# Mutations in a nanobody against a SUKH superfamily protein

The target was a SUKH superfamily protein from Arachnia propionica.

Target sequence: MRHISFETARTWIERLAGLPAPVRMEDIPGLAAEFGWEPTNIESRYRYEGGGDAQIILASGNDETGKLYNVNFDLVRNWREDFAGNVVVVDWWPRYVEAFCAVWGEPWSVMTDPSTLIWKLHEQGYVEIYLKPTLIACYFTTSDWTEERW

Starting nanobody, numbered sequentially along the chain: DVQLVESGGGLVQPGGSLRLSCAYSGSGFSPLYMDWYRQAPGKERELVAGIEIIDDTTADSTNYADSVKGRFTISRDSAKNTVYLQMNSLKPEDTAVYYCNAEVLLNHRSHDYWGQGTQVTVSS

All structures and binding outcomes were computed predictions, with no measurements behind them.

## Trial 1: p.Asp55Thr and p.Asp56Ala

With p.Asp55Thr and p.Asp56Ala in place, predicted binding was far weaker than for the starting design, which remained the baseline. In the binder's CDR2 loop, Asp55 had rested against target Thr40, Asn41 and Ile42 and hydrogen-bonded to the Asn41 backbone, while binder Asp56 only grazed that target loop. The variant could not be placed reliably, so its contacts were unknown.

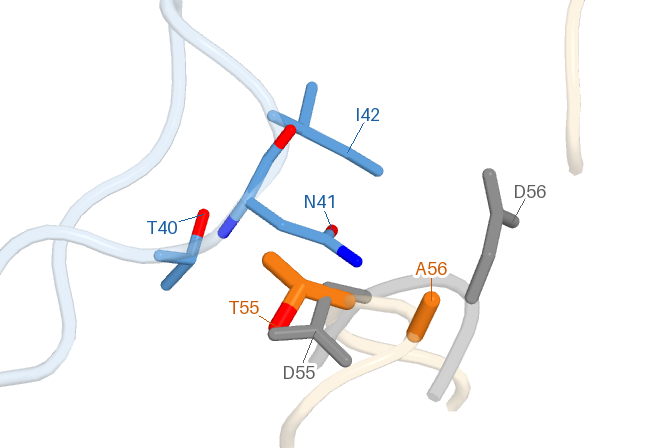
The p.Asp55Thr and p.Asp56Ala variant laid onto the baseline pose, with old side chains gray, new ones orange, and target Thr40, Asn41 and Ile42 blue. These views use one predicted model apiece and draw its polar contacts as dashes; some don't hold up in repeat predictions, and the text doesn't count them.

## Trial 2: p.Asp55Leu and p.Ser110His

The mutations p.Asp55Leu and p.Ser110His yielded a binder predicted to grip the target far less firmly than the baseline, and were discarded. Leucine lacks the hydrogen-bonding side chain of binder Asp55, and histidine added bulk in CDR3, where the Ser110 backbone had bonded to target Tyr139. No dependable pose emerged to show which mattered.

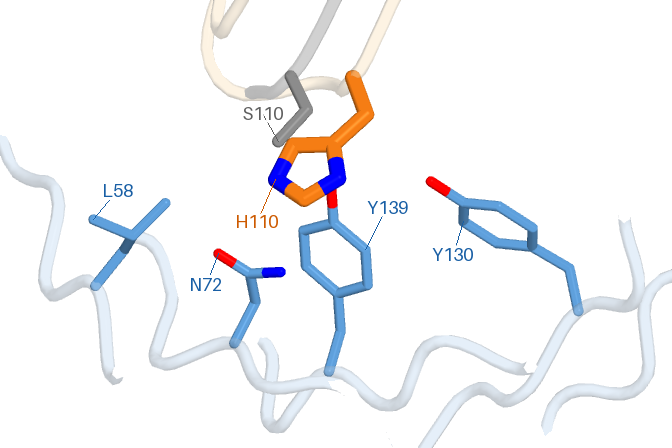
The p.Ser110His site with target Leu58, Asn72, Tyr130 and Tyr139.

## Trial 3: p.Pro31Val and p.Thr57Asp

Modelled binding after p.Pro31Val and p.Thr57Asp moved neither up nor down appreciably, and the baseline stood. In CDR1, Val31 kept proline's backbone hydrogen bond to target Arg45, a bond that needs no particular side chain. In CDR2, Asp57 hydrogen-bonded to target Asn41 just as threonine had.

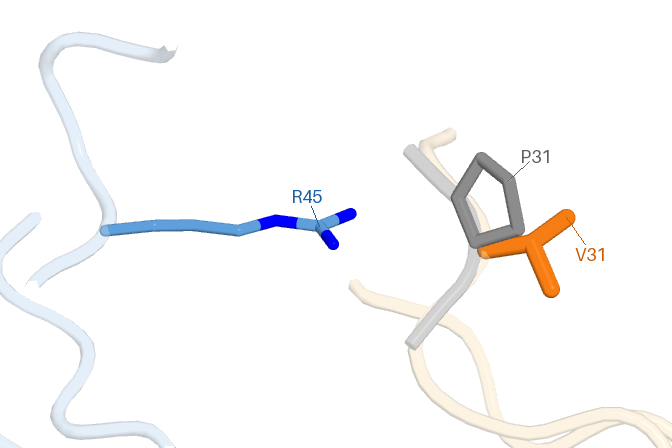
The p.Pro31Val site beside target Arg45.

## Trial 4: p.Glu52Gln and p.Ile53Val

Given p.Glu52Gln and p.Ile53Val, the variant was expected to surpass the baseline in binding, and replaced it. Binder Gln52 exchanged glutamate's salt bridge with target Arg2 for a hydrogen bond to the backbone of target Ala54, still lying against Ile56 and Trp79. An amide can donate a hydrogen bond where a carboxylate cannot, which may have helped.

Binder Val53 retained the backbone bond to target Arg45, although binder Ile54 lost its own. Binder Tyr33 also switched its hydrogen bond from target Arg2 to Arg77.

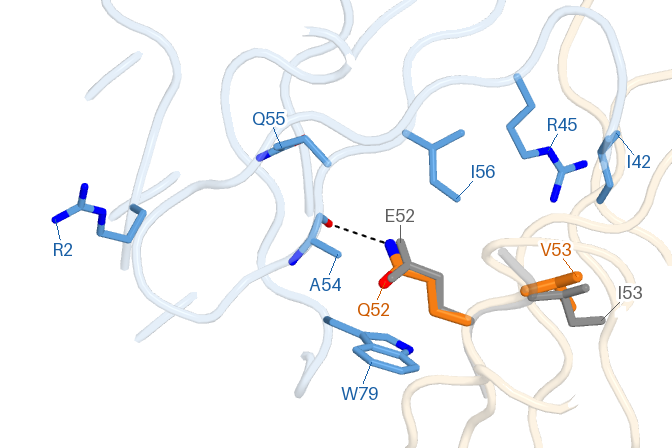
The p.Glu52Gln and p.Ile53Val sites with target Arg2, Arg45, Ala54, Ile56 and Trp79.

## Trial 5: p.Ser30Glu and p.Gln52Tyr

Against the target, the form with p.Ser30Glu and p.Gln52Tyr was predicted to perform far worse than the baseline, and was dropped. Binder Glu30 turned a hydrogen bond with target Arg45 into a salt bridge. Binder Tyr52 stayed against target Ile56 and Trp79 but bonded to the backbone of Ile56 instead of Ala54, and binder Tyr33 lost its bond to target Arg77. The larger ring may have disturbed its neighbours, though the glutamate could also have been responsible.

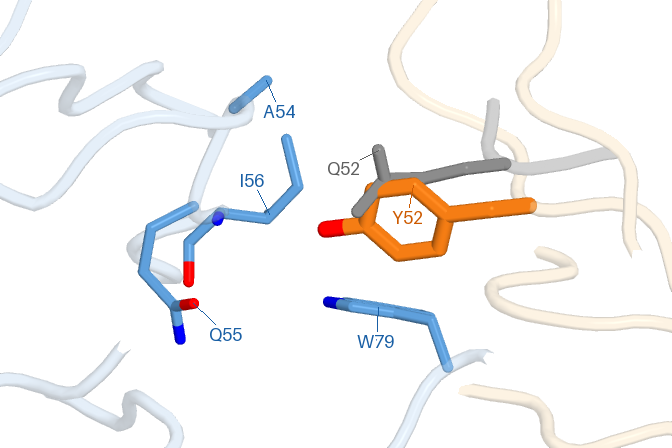
The p.Gln52Tyr site with target Ala54, Gln55, Ile56 and Trp79.

## Trial 6: p.Tyr33Gly and p.Asp55Thr

With p.Tyr33Gly and p.Asp55Thr in place, computed binding was far weaker than for the baseline, which was retained. Glycine removed the CDR1 side chain that had lain against target Arg77 and Trp79 and bonded to the arginine, while threonine replaced the aspartate touching target Asn41. Either loss might explain why the variant found no convincing pose.

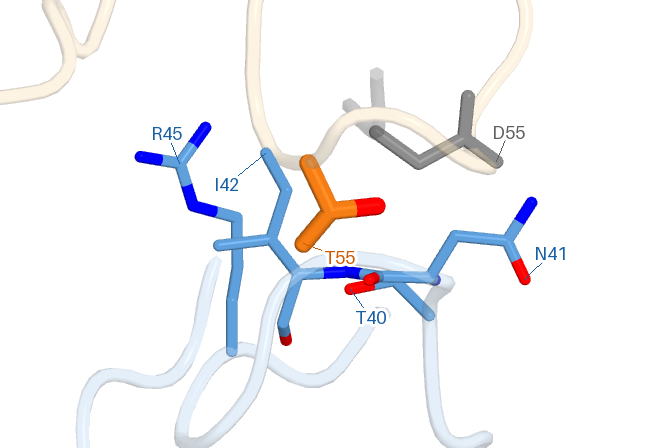
The p.Asp55Thr site, laid onto the baseline pose, with target Thr40, Asn41, Ile42 and Arg45.

## Trial 7: p.Tyr33Glu and p.Thr57Val

The pair p.Tyr33Glu and p.Thr57Val yielded a binder expected to hold the target far less firmly than the baseline, and was set aside. Binder Glu33 formed a salt bridge with target Arg77 and still touched Trp79, and binder Val57 met target Asn41 more fully than threonine had. However, binder Tyr37, Leu47 and His108 lost packing against target Glu81, Arg80 and Gly61, respectively. A complementary charge was apparently a poor substitute for the aromatic ring.

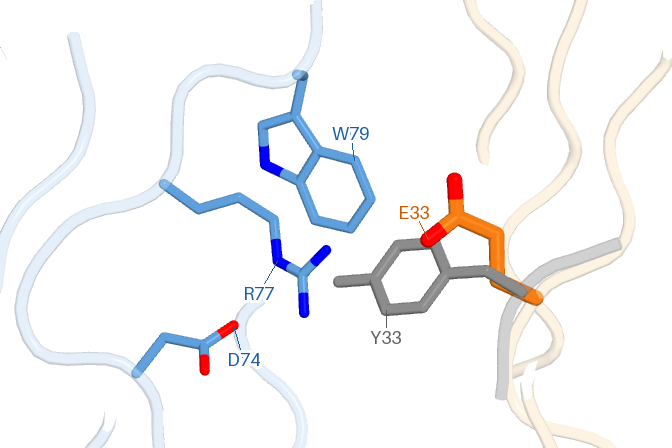
The p.Tyr33Glu site with target Asp74, Arg77 and Trp79.

## Trial 8: p.Tyr33Val and p.Asp56Ser

Modelled binding after p.Tyr33Val and p.Asp56Ser moved sharply downward, leaving the baseline unchanged. Valine probably lacked tyrosine's reach toward target Arg77 and Trp79, and serine shortened a CDR2 side chain that had rested on target Asn41 and Ile42. No trustworthy pose was available to check either idea.

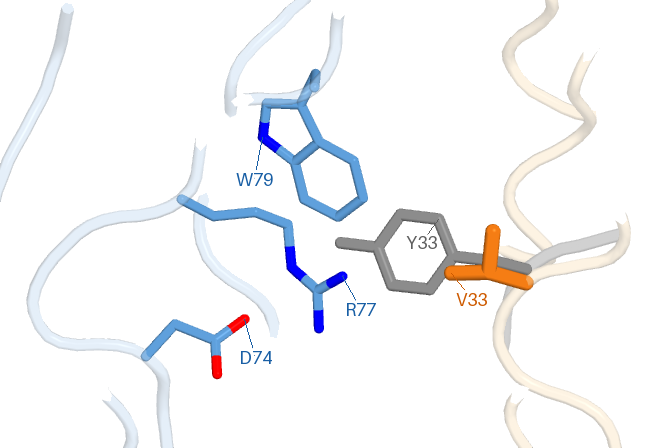
The p.Tyr33Val site with target Asp74, Arg77 and Trp79.

## Trial 9: p.Tyr33His and p.Ser110Asp

Given p.Tyr33His and p.Ser110Asp, the variant was expected to fall short of the baseline in binding, and was not kept. Binder Asp110 preserved its backbone bond and added hydrogen bonds to target Tyr130 and Tyr139 and a salt bridge with Lys132. Binder His33 touched target Trp79 but no longer Arg77, and the framework lost packing against target Arg80 and Glu81. These losses seemingly outweighed the new polar contacts.

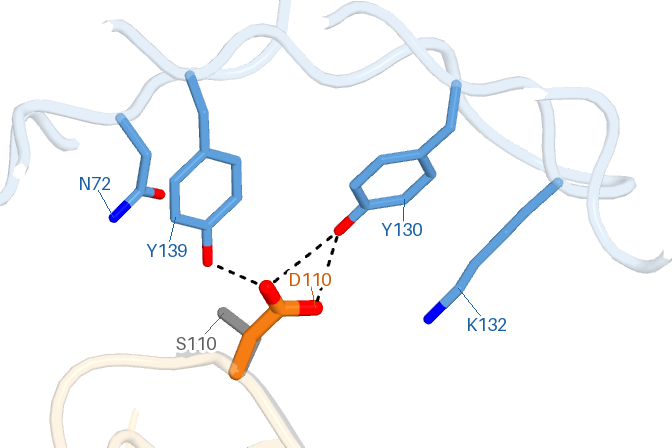
The p.Ser110Asp site with target Asn72, Tyr130, Lys132 and Tyr139.

## Trial 10: p.Asp35Glu and p.Ile54Leu

The form with p.Asp35Glu and p.Ile54Leu was predicted to perform on a par with the baseline, which stayed. Binder Glu35, like aspartate, left a negative charge near target Glu81. Binder Leu54 settled against target Arg47 and Ala54, which isoleucine had only brushed, and binder Tyr33 gained contact with target Ile56. The extra packing brought no evident benefit.

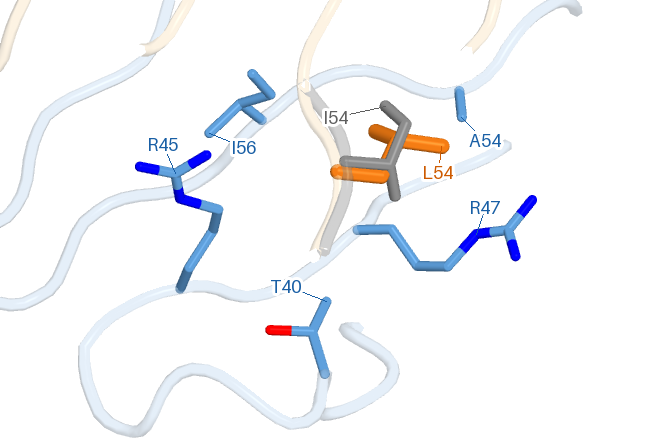
The p.Ile54Leu site with target Thr40, Arg45, Arg47, Ala54 and Ile56.

## Trial 11: p.Leu32Tyr and p.Arg109Trp

With p.Leu32Tyr and p.Arg109Trp in place, predicted binding was far weaker than for the baseline, and both were rejected. Binder Leu32 had made hydrophobic contact with target Leu58, while binder Arg109 had formed a salt bridge with target Glu128 and lain against Tyr139 and Trp145. The lost charge or the bulky rings could have been responsible, but the variant's placement was too uncertain to tell.

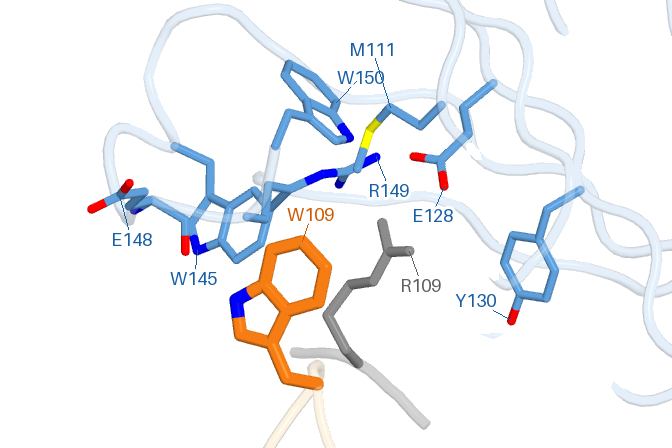
The p.Arg109Trp site, laid onto the baseline pose, with target Glu128, Tyr130, Trp145 and Arg149.

## Trial 12: p.Thr57Asn and p.Leu105Trp

The mutations p.Thr57Asn and p.Leu105Trp yielded a binder predicted to grip the target more firmly than the baseline, and both were carried forward. In CDR3, Leu105 had scarcely reached target Leu58. Tryptophan spread across the target's strand residues Leu58, Ser60, Asn70, Asn72 and Tyr139 and hydrogen-bonded to Ser60. Binder Asn57, like threonine, only skimmed target Asn41. The broad indole ring, which can both cover a surface and donate a hydrogen bond, was thus the likelier cause, although it was not tested alone.

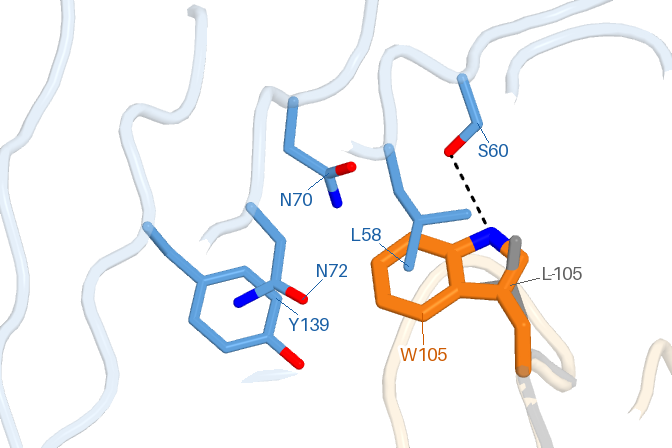
The p.Leu105Trp site with target Leu58, Ser60, Asn70, Asn72 and Tyr139.

## Trial 13: p.Val53Ile and p.Thr58Ser

Modelled binding after p.Val53Ile and p.Thr58Ser stayed about level with the baseline, and neither was adopted. Restoring binder Ile53 preserved the backbone bond to target Arg45, hinting that valine had mattered little in trial 4. Binder Ser58 grazed target Arg47, whereas threonine had made no steady contact, and binder Asp55 regained its bond to the target Asn41 backbone.

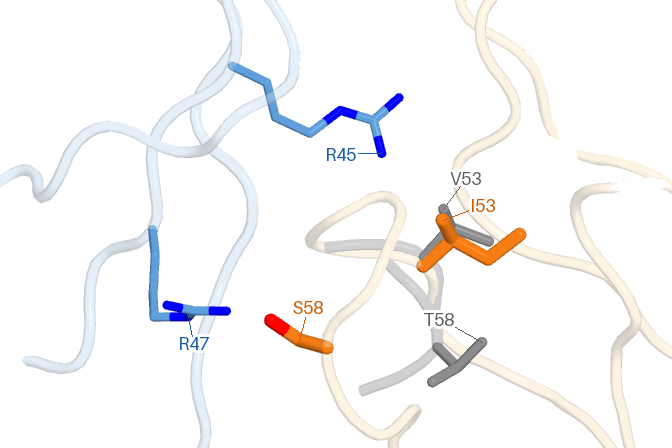
The p.Val53Ile and p.Thr58Ser sites with target Arg45 and Arg47.

## Trial 14: p.Ile51Val and p.Ile54Val

Given p.Ile51Val and p.Ile54Val, the variant was expected to roughly equal the baseline in binding, and did not displace it. Binder residue 51 remained at the fringe of target Trp79, binder Val54 kept isoleucine's contacts with target Arg47 and Ile56, and binder Asn57 came to rest on target Asn41. The deleted carbons therefore seemed dispensable.

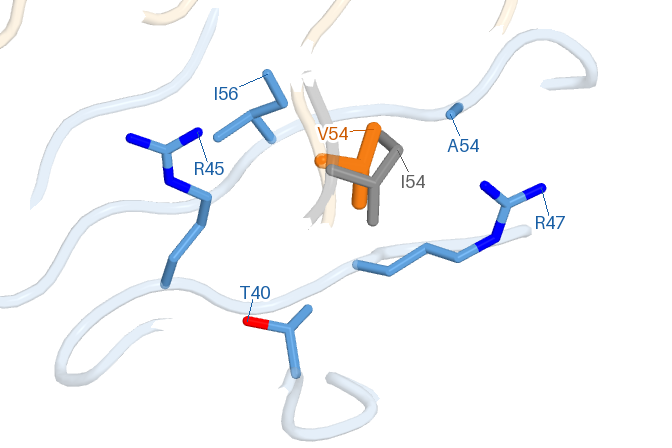
The p.Ile54Val site with target Thr40, Arg45, Arg47, Ala54 and Ile56.

## Trial 15: p.Pro31Val and p.Ser110Arg

Against the target, the form with p.Pro31Val and p.Ser110Arg was predicted to perform better than the baseline, and succeeded it. Binder Arg110 kept serine's backbone bond to target Tyr139 and reached further across the target, forming a salt bridge with Asp74, lying along Asn72, and hydrogen-bonding to Asn72 and the Ile56 backbone. These gains plausibly offset the like charge of nearby target Arg77. Elsewhere, binder Asp55 bonded to the target Asn41 backbone, and binder His108 gained packing against target Ser60.

Binder Val31 merely retained the backbone bond to target Arg45, as in the neutral trial 3, which pointed to the arginine without isolating its effect.

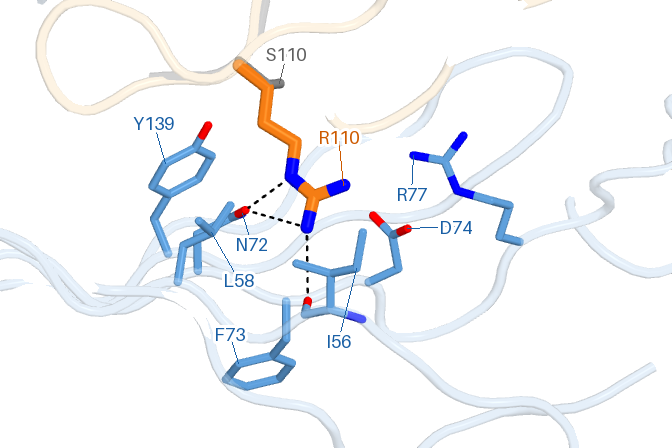
The p.Ser110Arg site with target Ile56, Asn72, Asp74, Arg77 and Tyr139.

## The resulting design and the target's preferences

The best design carried p.Pro31Val, p.Glu52Gln, p.Ile53Val, p.Thr57Asn, p.Leu105Trp and p.Ser110Arg. It was predicted to bind far better than the starting nanobody, through a confidently modelled interface.

Its sequence: DVQLVESGGGLVQPGGSLRLSCAYSGSGFSVLYMDWYRQAPGKERELVAGIQVIDDNTADSTNYADSVKGRFTISRDSAKNTVYLQMNSLKPEDTAVYYCNAEVWLNHRRHDYWGQGTQVTVSS

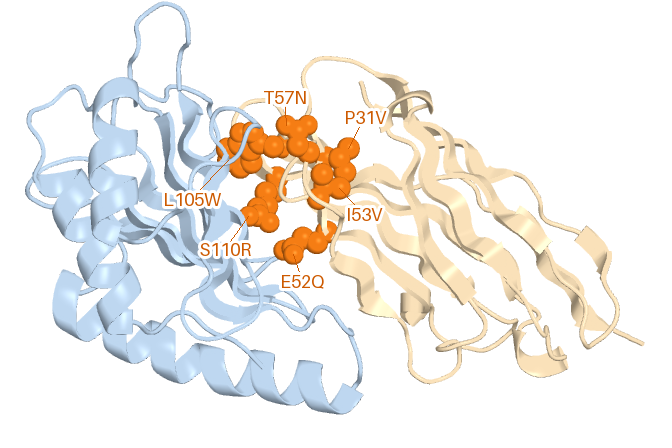
The whole final complex, with the target pale blue, the binder pale orange and side chains that differ from the start as orange spheres.

The predictions favored long CDR3 side chains matched to the target's strands: a broad aromatic at binder position 105, over target Leu58 and Ser60, and arginine at binder position 110, reaching target Asp74. Beside them, binder Glu103, His108 and Arg109 engaged target Arg77, Ser60 and Glu128, respectively. Around target Trp79, the predictions favored tyrosine at binder position 33 and a neutral amide at 52, with framework Tyr37 and Leu47 against target Glu81. They also favored keeping binder Asp55 at the target's Asn41 loop. Binder positions 31, 51, 53 and 54 tolerated the aliphatic exchanges tried.

Because mutations came in pairs, these preferences remained inferences. On that footing, the predictions argued against replacing binder Tyr33 or Asp55, against placing large aromatics at binder positions 32 and 109 together, and against combining binder Glu30 with Tyr52. They favored a new salt bridge only where the surrounding contacts survived.